Antibody Fv variants against a Streptosporangiaceae lysozyme

The target is a lysozyme from Streptosporangiaceae, possibly a single domain of the full protein.

Target sequence: MIQGIDVSDWQGAIDWSAQAETDMEFAFARATEGDGVVDARFTENWAAMGRSGLVRGAYHVARPDGDPLTQARHFLDTVRLAPGDLAAVEFKRGDALPADRVAAFGRRWCAEVARRCGLRPLVWTHAHFAAEGHCEGLETYPLWITAPGHPMGRPAVPPPWHSWTIHQYAGSPIDLDFFAGTLAELLALGAPDKRAK

The binder is an antibody Fv with a heavy chain (HC) and a light chain (LC), each numbered sequentially. Residues without a chain label belong to the target.

Starting design: VH: QVQLVQSGAEVKKPGSSVKVSCKASGYKPIINYYHWVRQAPGQGLEWIGYIIPVIGITEYNQNFKDKATITADESTNTAYMELSSLRSEDTAFYFCARGRFGLDYWGQGTTVTVSS VL: DIQLTQSPSSLSASVGDRVTMSCKSSQSVYDSYEKINLLAWYQQKPGKAPKLLIYWGSKLESGVPSRFSGSGSGTDFTLTISSLQPEDIATYYCHQDYDGVTFGGGTKLEIK

Predicted structure:
Amino acid sequence: MIQGIDVSDWQGAIDWSAQAETDMEFAFARATEGDGVVDARFTENWAAMGRSGLVRGAYHVARPDGDPLTQARHFLDTVRLAPGDLAAVEFKRGDALPADRVAAFGRRWCAEVARRCGLRPLVWTHAHFAAEGHCEGLETYPLWITAPGHPMGRPAVPPPWHSWTIHQYAGSPIDLDFFAGTLAELLALGAPDKRAK
Amino acid sequence: QVQLVQSGAEVKKPGSSVKVSCKASGYKPIINYYHWVRQAPGQGLEWIGYIIPVIGITEYNQNFKDKATITADESTNTAYMELSSLRSEDTAFYFCARGRFGLDYWGQGTTVTVSS
Amino acid sequence: DIQLTQSPSSLSASVGDRVTMSCKSSQSVYDSYEKINLLAWYQQKPGKAPKLLIYWGSKLESGVPSRFSGSGSGTDFTLTISSLQPEDIATYYCHQDYDGVTFGGGTKLEIK
Repeated sequence: MIQGIDVSDWQGAIDWSAQAETDMEFAFARATEGDGVVDARFTENWAAMGRSGLVRGAYHVARPDGDPLTQARHFLDTVRLAPGDLAAVEFKRGDALPADRVAAFGRRWCAEVARRCGLRPLVWTHAHFAAEGHCEGLETYPLWITAPGHPMGRPAVPPPWHSWTIHQYAGSPIDLDFFAGTLAELLALGAPDKRAK
Repeated sequence: QVQLVQSGAEVKKPGSSVKVSCKASGYKPIINYYHWVRQAPGQGLEWIGYIIPVIGITEYNQNFKDKATITADESTNTAYMELSSLRSEDTAFYFCARGRFGLDYWGQGTTVTVSS
Repeated sequence: DIQLTQSPSSLSASVGDRVTMSCKSSQSVYDSYEKINLLAWYQQKPGKAPKLLIYWGSKLESGVPSRFSGSGSGTDFTLTISSLQPEDIATYYCHQDYDGVTFGGGTKLEIK
């Protein structure tokens, strides 16, 4: 059983050494949103997560009414991924665009991060948003499904996915996440060690 | 609490090798940097290298690339450092330490004495 | 390779004195992504392992007395003891992990 948390500046100050003493094994922090926003606590969270020994991840909040490559660049200008670090996109906003345009945004953002970092970013979304066609072509990226109304490890899996990777199963007092695999599989989702070969 | 317990003192002849162990206990997090640091008598601290066992990454001080080999056994939470082709100038205290962005836990140290 | 130069190499002071010591790096240890200085300070007493005092240039490690403080950025760093206590007799090392890992040569602090 591999569990984690996810946070943004909304949670305020986090005692990361205390979190590392719990059963939690990974954590995500909000890094960026759109083409210019940096989470007010990202650098504090990111550095402290790195010191804590948790598997750390950073996520971008997608704004599909903007340019996907500009947003991917903004994310990667803000976040430097060390080996084993994870990346994700929070993908729940349509910005009043047709679903196929939102899906095209997601594909371009994910492909650019994958190209630059050598990993496949996780796509965080909820079943309703995905079922409306916003996530077409994203099934090749691991699904981080938010489904707090479902038992841990038993979320409904929306199209286009056939399986889930992380289940956000609770949101109070903090977002709680469950990873469906082994520790080795979790680390394999992370940035590769380019120096090793 | 995190504790790092090192293997006991070693007395070695020139040209031989030595392997020092560092067993961690009270450890919960899975990303852990185990460092090795030496201190010759009356001298300062000198970094040898580190290992991140769960990822399998090592990094070495250039001066020790041909001298030291750092390994780990995740099943026993134990890091190892092997020194080869020992010379009298390898006589030192050898510490293991843990941490990223600062070494917050240290072993008690292991004396390695290389006598001719 | 980043070199750390500590000064002075030794220093004598009286109990109650404000004590400062310097660590200068051959290049910046500021991480623009993490927004931190990758510079730490350690206290080592004879026959003992080093003890972490300060990390990120200025952050006090848990359990370390508040008379210790770190300052500086980039290439120039200072460790300060605001009121020297007898138990502060030690050698002090700075340490960087921005590019590889390096320790400074140390500052030996003695009571006058």

The site centres on the helix bearing Ala47, Gly50 and Arg51, and the loop and strand from Gly53 to Arg56. It extends to Asp77 through Pro83, the helical Leu183 and Leu187, and Asp193 and Arg195. All structures and effects here come from a prediction model, and real binding may differ.

1. The first variant has leucine in place of HC Arg100, a CDR-H3 residue that rests on Gly50, near the like charge of Arg56. Predicted affinity is lower than for the starting design. Leucine lies against Gly50 and Arg51 and makes a backbone hydrogen bond to Arg51, while HC Phe101 loses Gly50. Removing the apparent charge clash brings no benefit, and the contacts do not explain the loss.

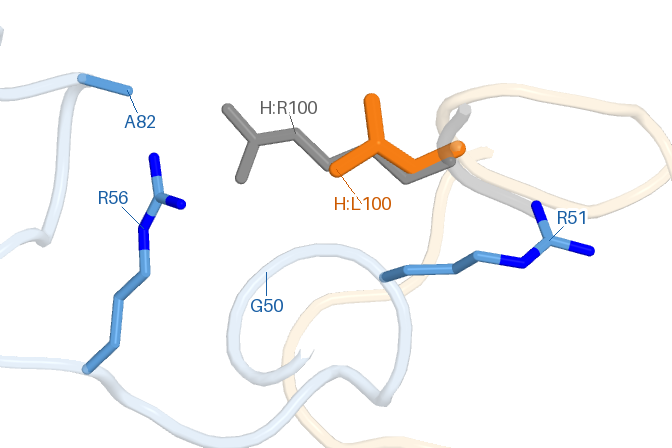
Leucine in place of HC Arg100 near target Gly50, Arg51 and Arg56, with the old side chain gray, the new one orange and the target blue. Each close-up shows one of several predicted models, with close polar atoms joined by dashes; the discussion ignores those that don't recur across predictions.

2. Tyrosine goes in place of HC Phe101, which packs against Gly50 and Arg51 and hydrogen-bonds to Arg51 through the backbone. Computed binding goes up, making this the best design so far. Tyrosine keeps both interactions with Arg51 and trades Gly50 for Ala47. The ring may sit better along the helix, though its hydroxyl shows no partner here.

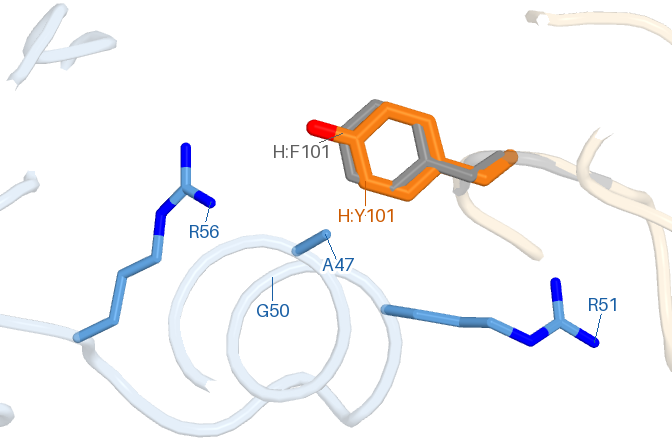
Tyrosine in place of HC Phe101, with target Ala47, Gly50, Arg51 and Arg56.

3. In CDR-L1, leucine is tried in place of LC Glu34, which touches Trp46 and forms a salt bridge with Arg56. Predicted affinity is about the same, and glutamate stays. Leucine takes over the Ala47 contact from LC Ile36, and new packing nearby may offset the lost bridge.

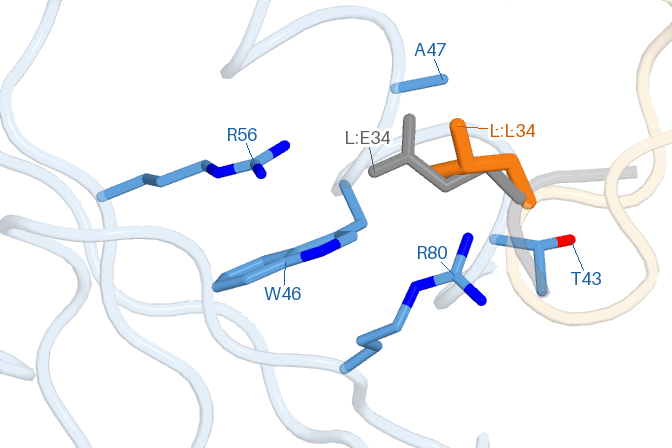
Leucine in place of LC Glu34, with target Trp46, Ala47 and Arg56.

4. This variant puts leucine in place of LC Tyr55, a framework residue lying against Arg51. Computed binding hardly moves, so tyrosine is retained. Leucine also reaches Arg51, suggesting that this contact does not need an aromatic ring.

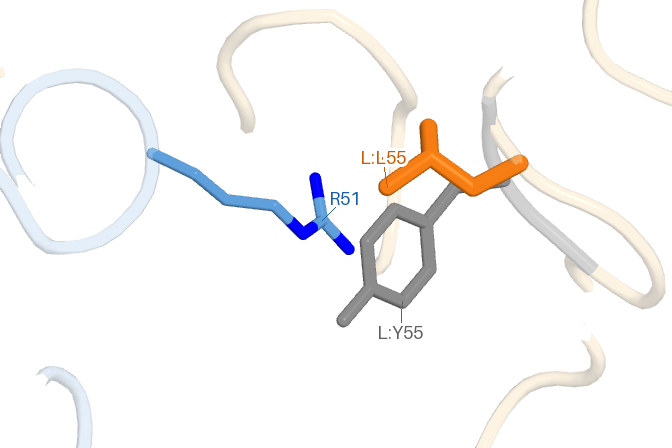
Leucine in place of LC Tyr55, beside target Arg51.

5. Glutamine goes in place of HC Arg100, which now has a backbone hydrogen bond to Arg51 as well as its Gly50 contact. Predicted affinity is much lower. The hydrogen bond survives, but the Gly50 contact is lost, as are CDR-H2 contacts with Leu183, Asp193 and Arg195. Since leucine also does worse, arginine's length or charge may help position the antibody.

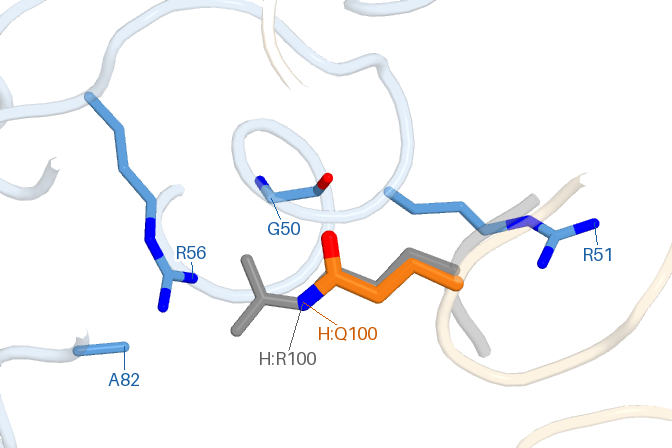
Glutamine in place of HC Arg100, with target Gly50, Arg51 and Arg56.

6. In CDR-H1, proline takes the place of HC Ile30, which touches Glu25 and Leu183 and shares a backbone hydrogen bond with Gly53. Predicted affinity is higher, and the mutation joins HC Tyr101 in the best design so far. Proline gives up the hydrogen bond but keeps both packing partners and adds Leu54. Its ring probably steadies the loop in a shape that fits this surface.

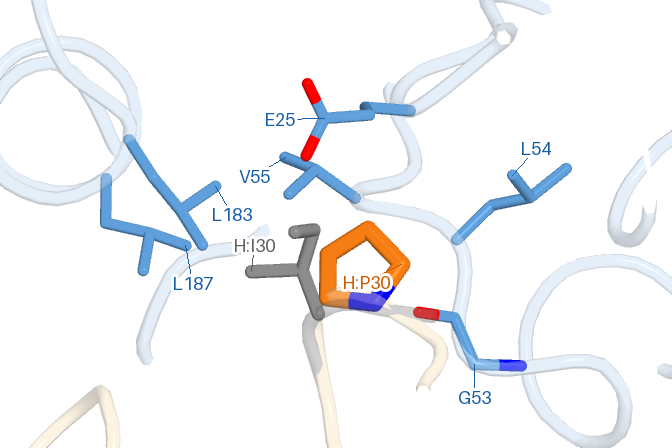
Proline in place of HC Ile30, with target Glu25, Gly53, Leu54 and Leu183.

7. Next comes glycine in place of HC Pro30, whose ring meets Glu25, Leu54 and Leu183. Computed binding goes down, and proline stays. Glycine only grazes Gly53 and Leu183, and the flanking HC Pro29 and HC Ile31 lose their packing against Gly53. The likely cost is a looser loop with less surface to bury.

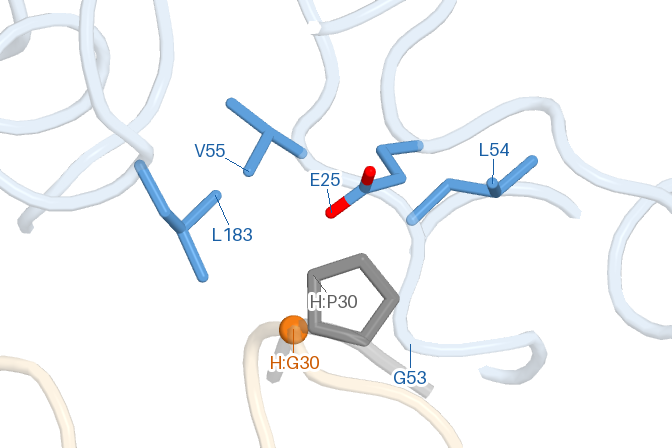
Glycine in place of HC Pro30, with target Glu25, Gly53, Leu54 and Leu183.

8. Serine is put in place of HC Gly102, whose backbone hydrogen-bonds to Arg51. Computed binding goes up, and this becomes the best design so far. Serine itself scarcely meets Arg51, and the backbone bonds from HC positions 100 and 102 disappear. However, HC Tyr101 now packs against Gly50 and hydrogen-bonds to Arg56. The benefit seems indirect, perhaps from a less flexible CDR-H3 that places the tyrosine better.

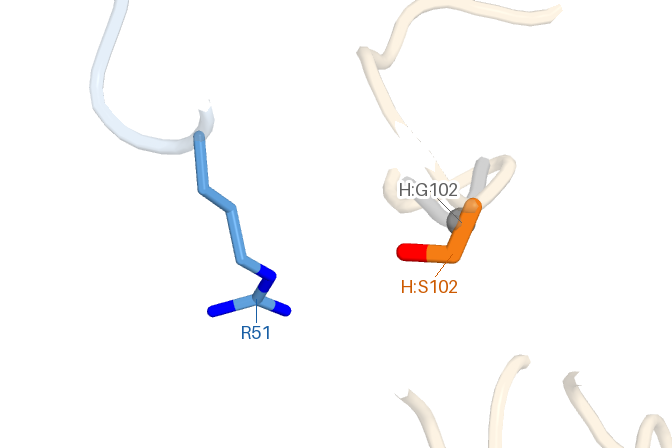
Serine in place of HC Gly102, beside target Arg51.

9. This variant has arginine in place of HC Tyr101, which covers Gly50 and Arg51 and bonds to Arg56. Predicted affinity is lower, so tyrosine remains. Arginine finds no stable contact, and LC Glu34 loses its hydrogen bond to Trp46 and a salt bridge with Arg80. A flexible cation is probably a poor match for a patch already bordered by arginines.

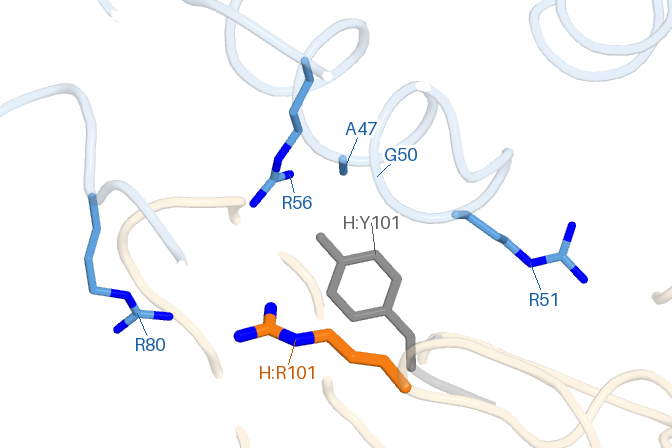
Arginine in place of HC Tyr101, with target Gly50, Arg51, Arg56 and Arg80.

10. Arginine is also tried in place of HC Pro30, here in contact with Glu25 and Leu183. Computed binding goes down, and the mutation is dropped. Arginine hydrogen-bonds to the backbone of Ala20, Thr22 and Met24 and lies along Gly53 and Leu54. These additions apparently fail to repay the loss of proline's rigidity and its packing against Leu183.

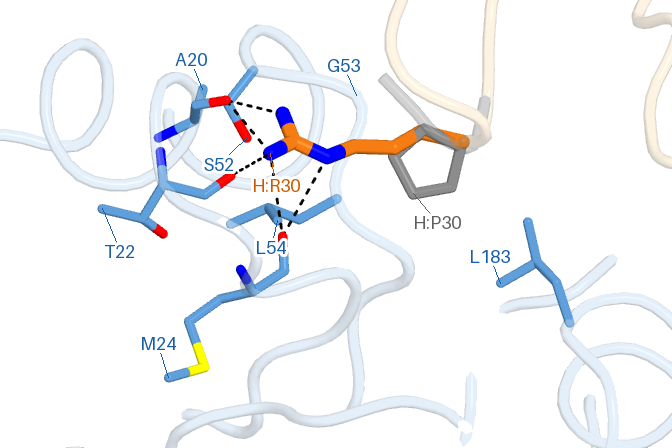
Arginine in place of HC Pro30, with target Ala20, Thr22, Met24, Gly53 and Leu54.

11. Leucine returns in place of LC Glu34, which by now packs against and hydrogen-bonds to Trp46 and bridges to both Arg56 and Arg80. Predicted affinity is essentially unchanged, and glutamate is kept. Leucine again displaces LC Ile36 from Ala47. The salt bridges may be worth little once the cost of stripping water from the charges is paid.

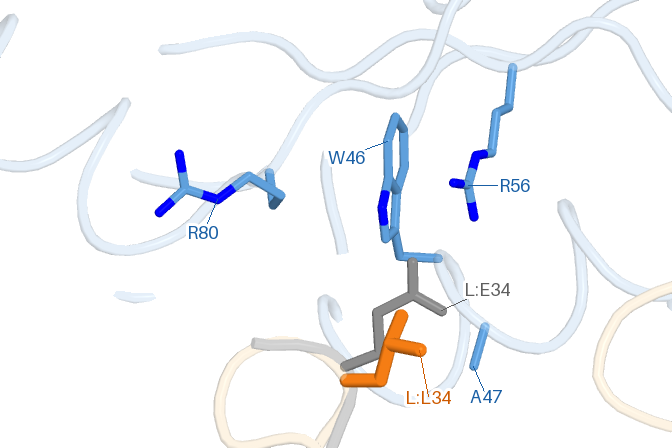
Leucine in place of LC Glu34, with target Trp46, Ala47, Arg56 and Arg80.

12. In CDR-H2, leucine goes in place of HC Val54, which sits against Leu183 and Leu187. Computed binding stays level, and valine remains. Leucine touches the same pair, so this hydrophobic patch seems to accept either size.

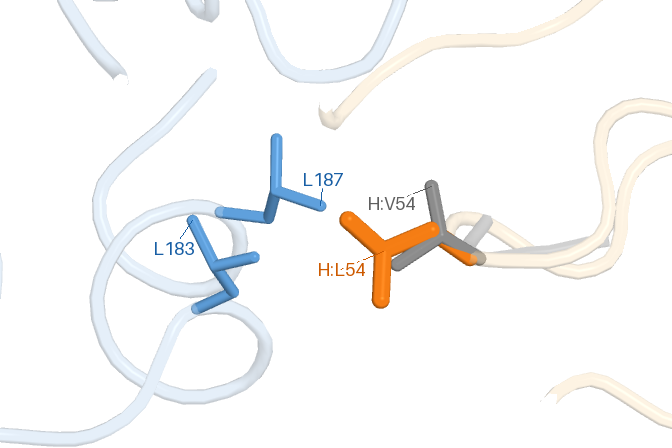
Leucine in place of HC Val54, with target Leu183 and Leu187.

13. The next mutation is leucine in place of HC Tyr27, a CDR-H1 residue touching Ala20 and Glu21 and hydrogen-bonding to the Ala20 backbone. There is no clear change in predicted affinity, so tyrosine stays. Leucine makes no lasting contact, but HC Lys28 picks up Glu21 and HC Pro29 picks up Ala20 and Ser52, which may compensate.

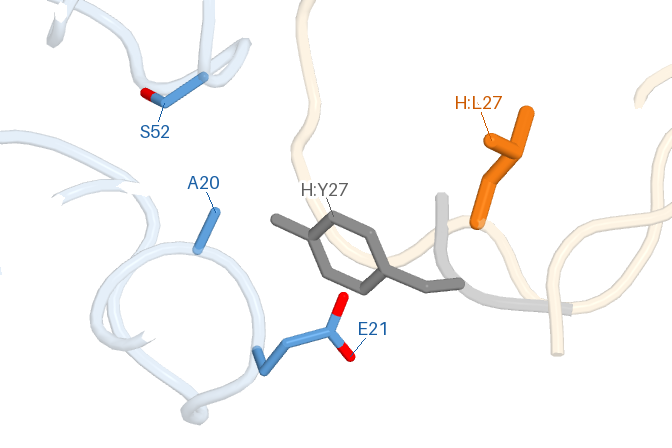
Leucine in place of HC Tyr27, with target Ala20, Glu21 and Ser52.

14. Glutamate is put in place of HC Pro30, which rests on Glu25 and Leu183. Predicted affinity is lower, and proline is retained. Glutamate keeps both contacts and restores the backbone hydrogen bond with Gly53, but brings a negative charge close to Glu25. Repulsion probably adds to the cost of losing the ring.

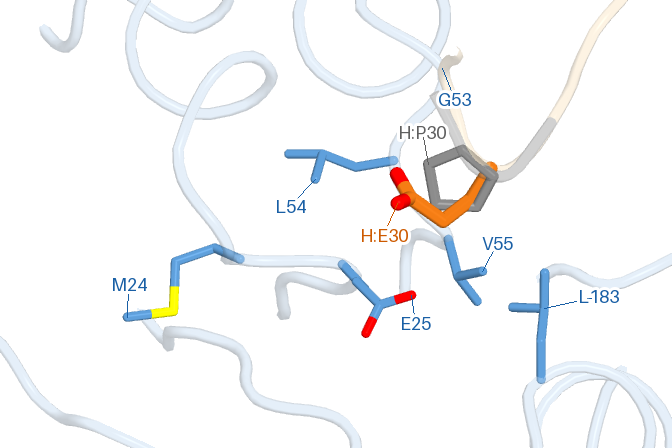
Glutamate in place of HC Pro30, with target Glu25, Gly53 and Leu183.

15. This variant carries methionine in place of HC Ile55, a CDR-H2 residue packed against Pro83. Computed binding is much the same, leaving isoleucine in place. Methionine holds the Pro83 contact, while HC Ile31 slips off Leu187. Either nonpolar side chain appears adequate.

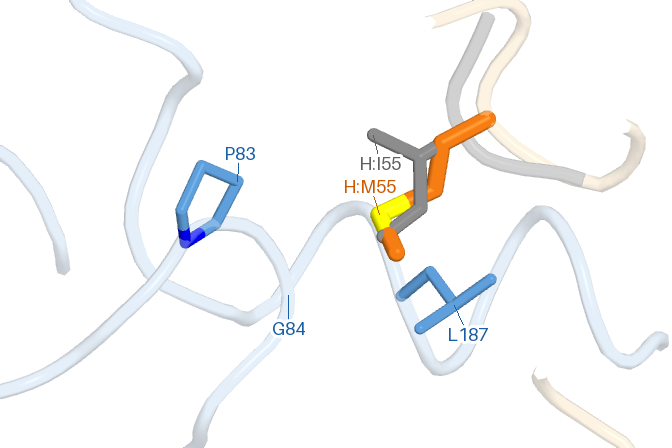
Methionine in place of HC Ile55, with target Pro83 and Leu187.

16. Lysine goes in place of HC Tyr101, the partner of Gly50, Arg51 and Arg56. Computed binding goes down sharply, and the mutation is not kept. Like arginine, lysine settles on nothing, and LC Glu34 again loses its hydrogen bond to Trp46. Both results suggest that this position needs a ring to pack with and tolerates positive charge poorly.

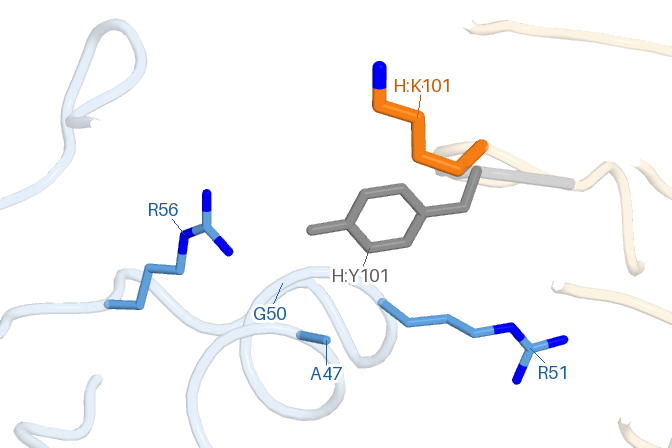
Lysine in place of HC Tyr101, with target Gly50, Arg51 and Arg56.

The best design overall is the eighth variant, with proline in place of HC Ile30, tyrosine in place of HC Phe101 and serine in place of HC Gly102. Its predicted affinity is much higher than that of the start, and its interface is modelled with confidence.

Final design: VH: QVQLVQSGAEVKKPGSSVKVSCKASGYKPPINYYHWVRQAPGQGLEWIGYIIPVIGITEYNQNFKDKATITADESTNTAYMELSSLRSEDTAFYFCARGRYSLDYWGQGTTVTVSS VL: DIQLTQSPSSLSASVGDRVTMSCKSSQSVYDSYEKINLLAWYQQKPGKAPKLLIYWGSKLESGVPSRFSGSGSGTDFTLTISSLQPEDIATYYCHQDYDGVTFGGGTKLEIK

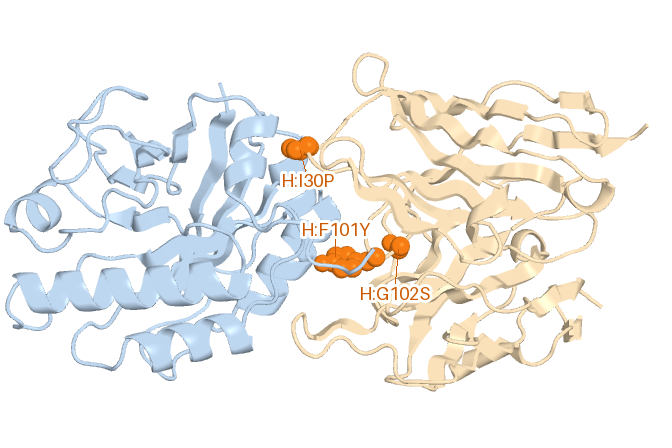
The final complex, with the target pale blue, the binder pale orange and the side chains that differ from the start as orange spheres.

The predictions favor a binder that covers Gly50 and Arg51 with an aromatic ring, preferably tyrosine at HC 101, whose hydroxyl can reach Arg56. They favor arginine before it at HC 100, despite the nearby positive charge, and serine over glycine at HC 102. Against Glu25 and Leu183, they favor a compact, rigid proline at HC 30.

Other positions look more permissive. Both nonpolar side chains tried serve at HC 54, facing Leu183 and Leu187, and likewise at HC 55, facing Pro83. Leucine leaves computed binding about level at HC 27, LC 34 and LC 55. The modelled interface also pairs HC Asp104 and LC Glu61 with Arg51, LC Asp31 with Arg80, and HC Glu59 with Arg195, but no variant mutates these acidic residues, so their value is uncertain.

The predictions argue against arginine or lysine at HC 101, leucine or glutamine at HC 100, and glycine, arginine or glutamate at HC 30. On this surface, they appear to reward close packing and loop shape more than extra hydrogen bonds.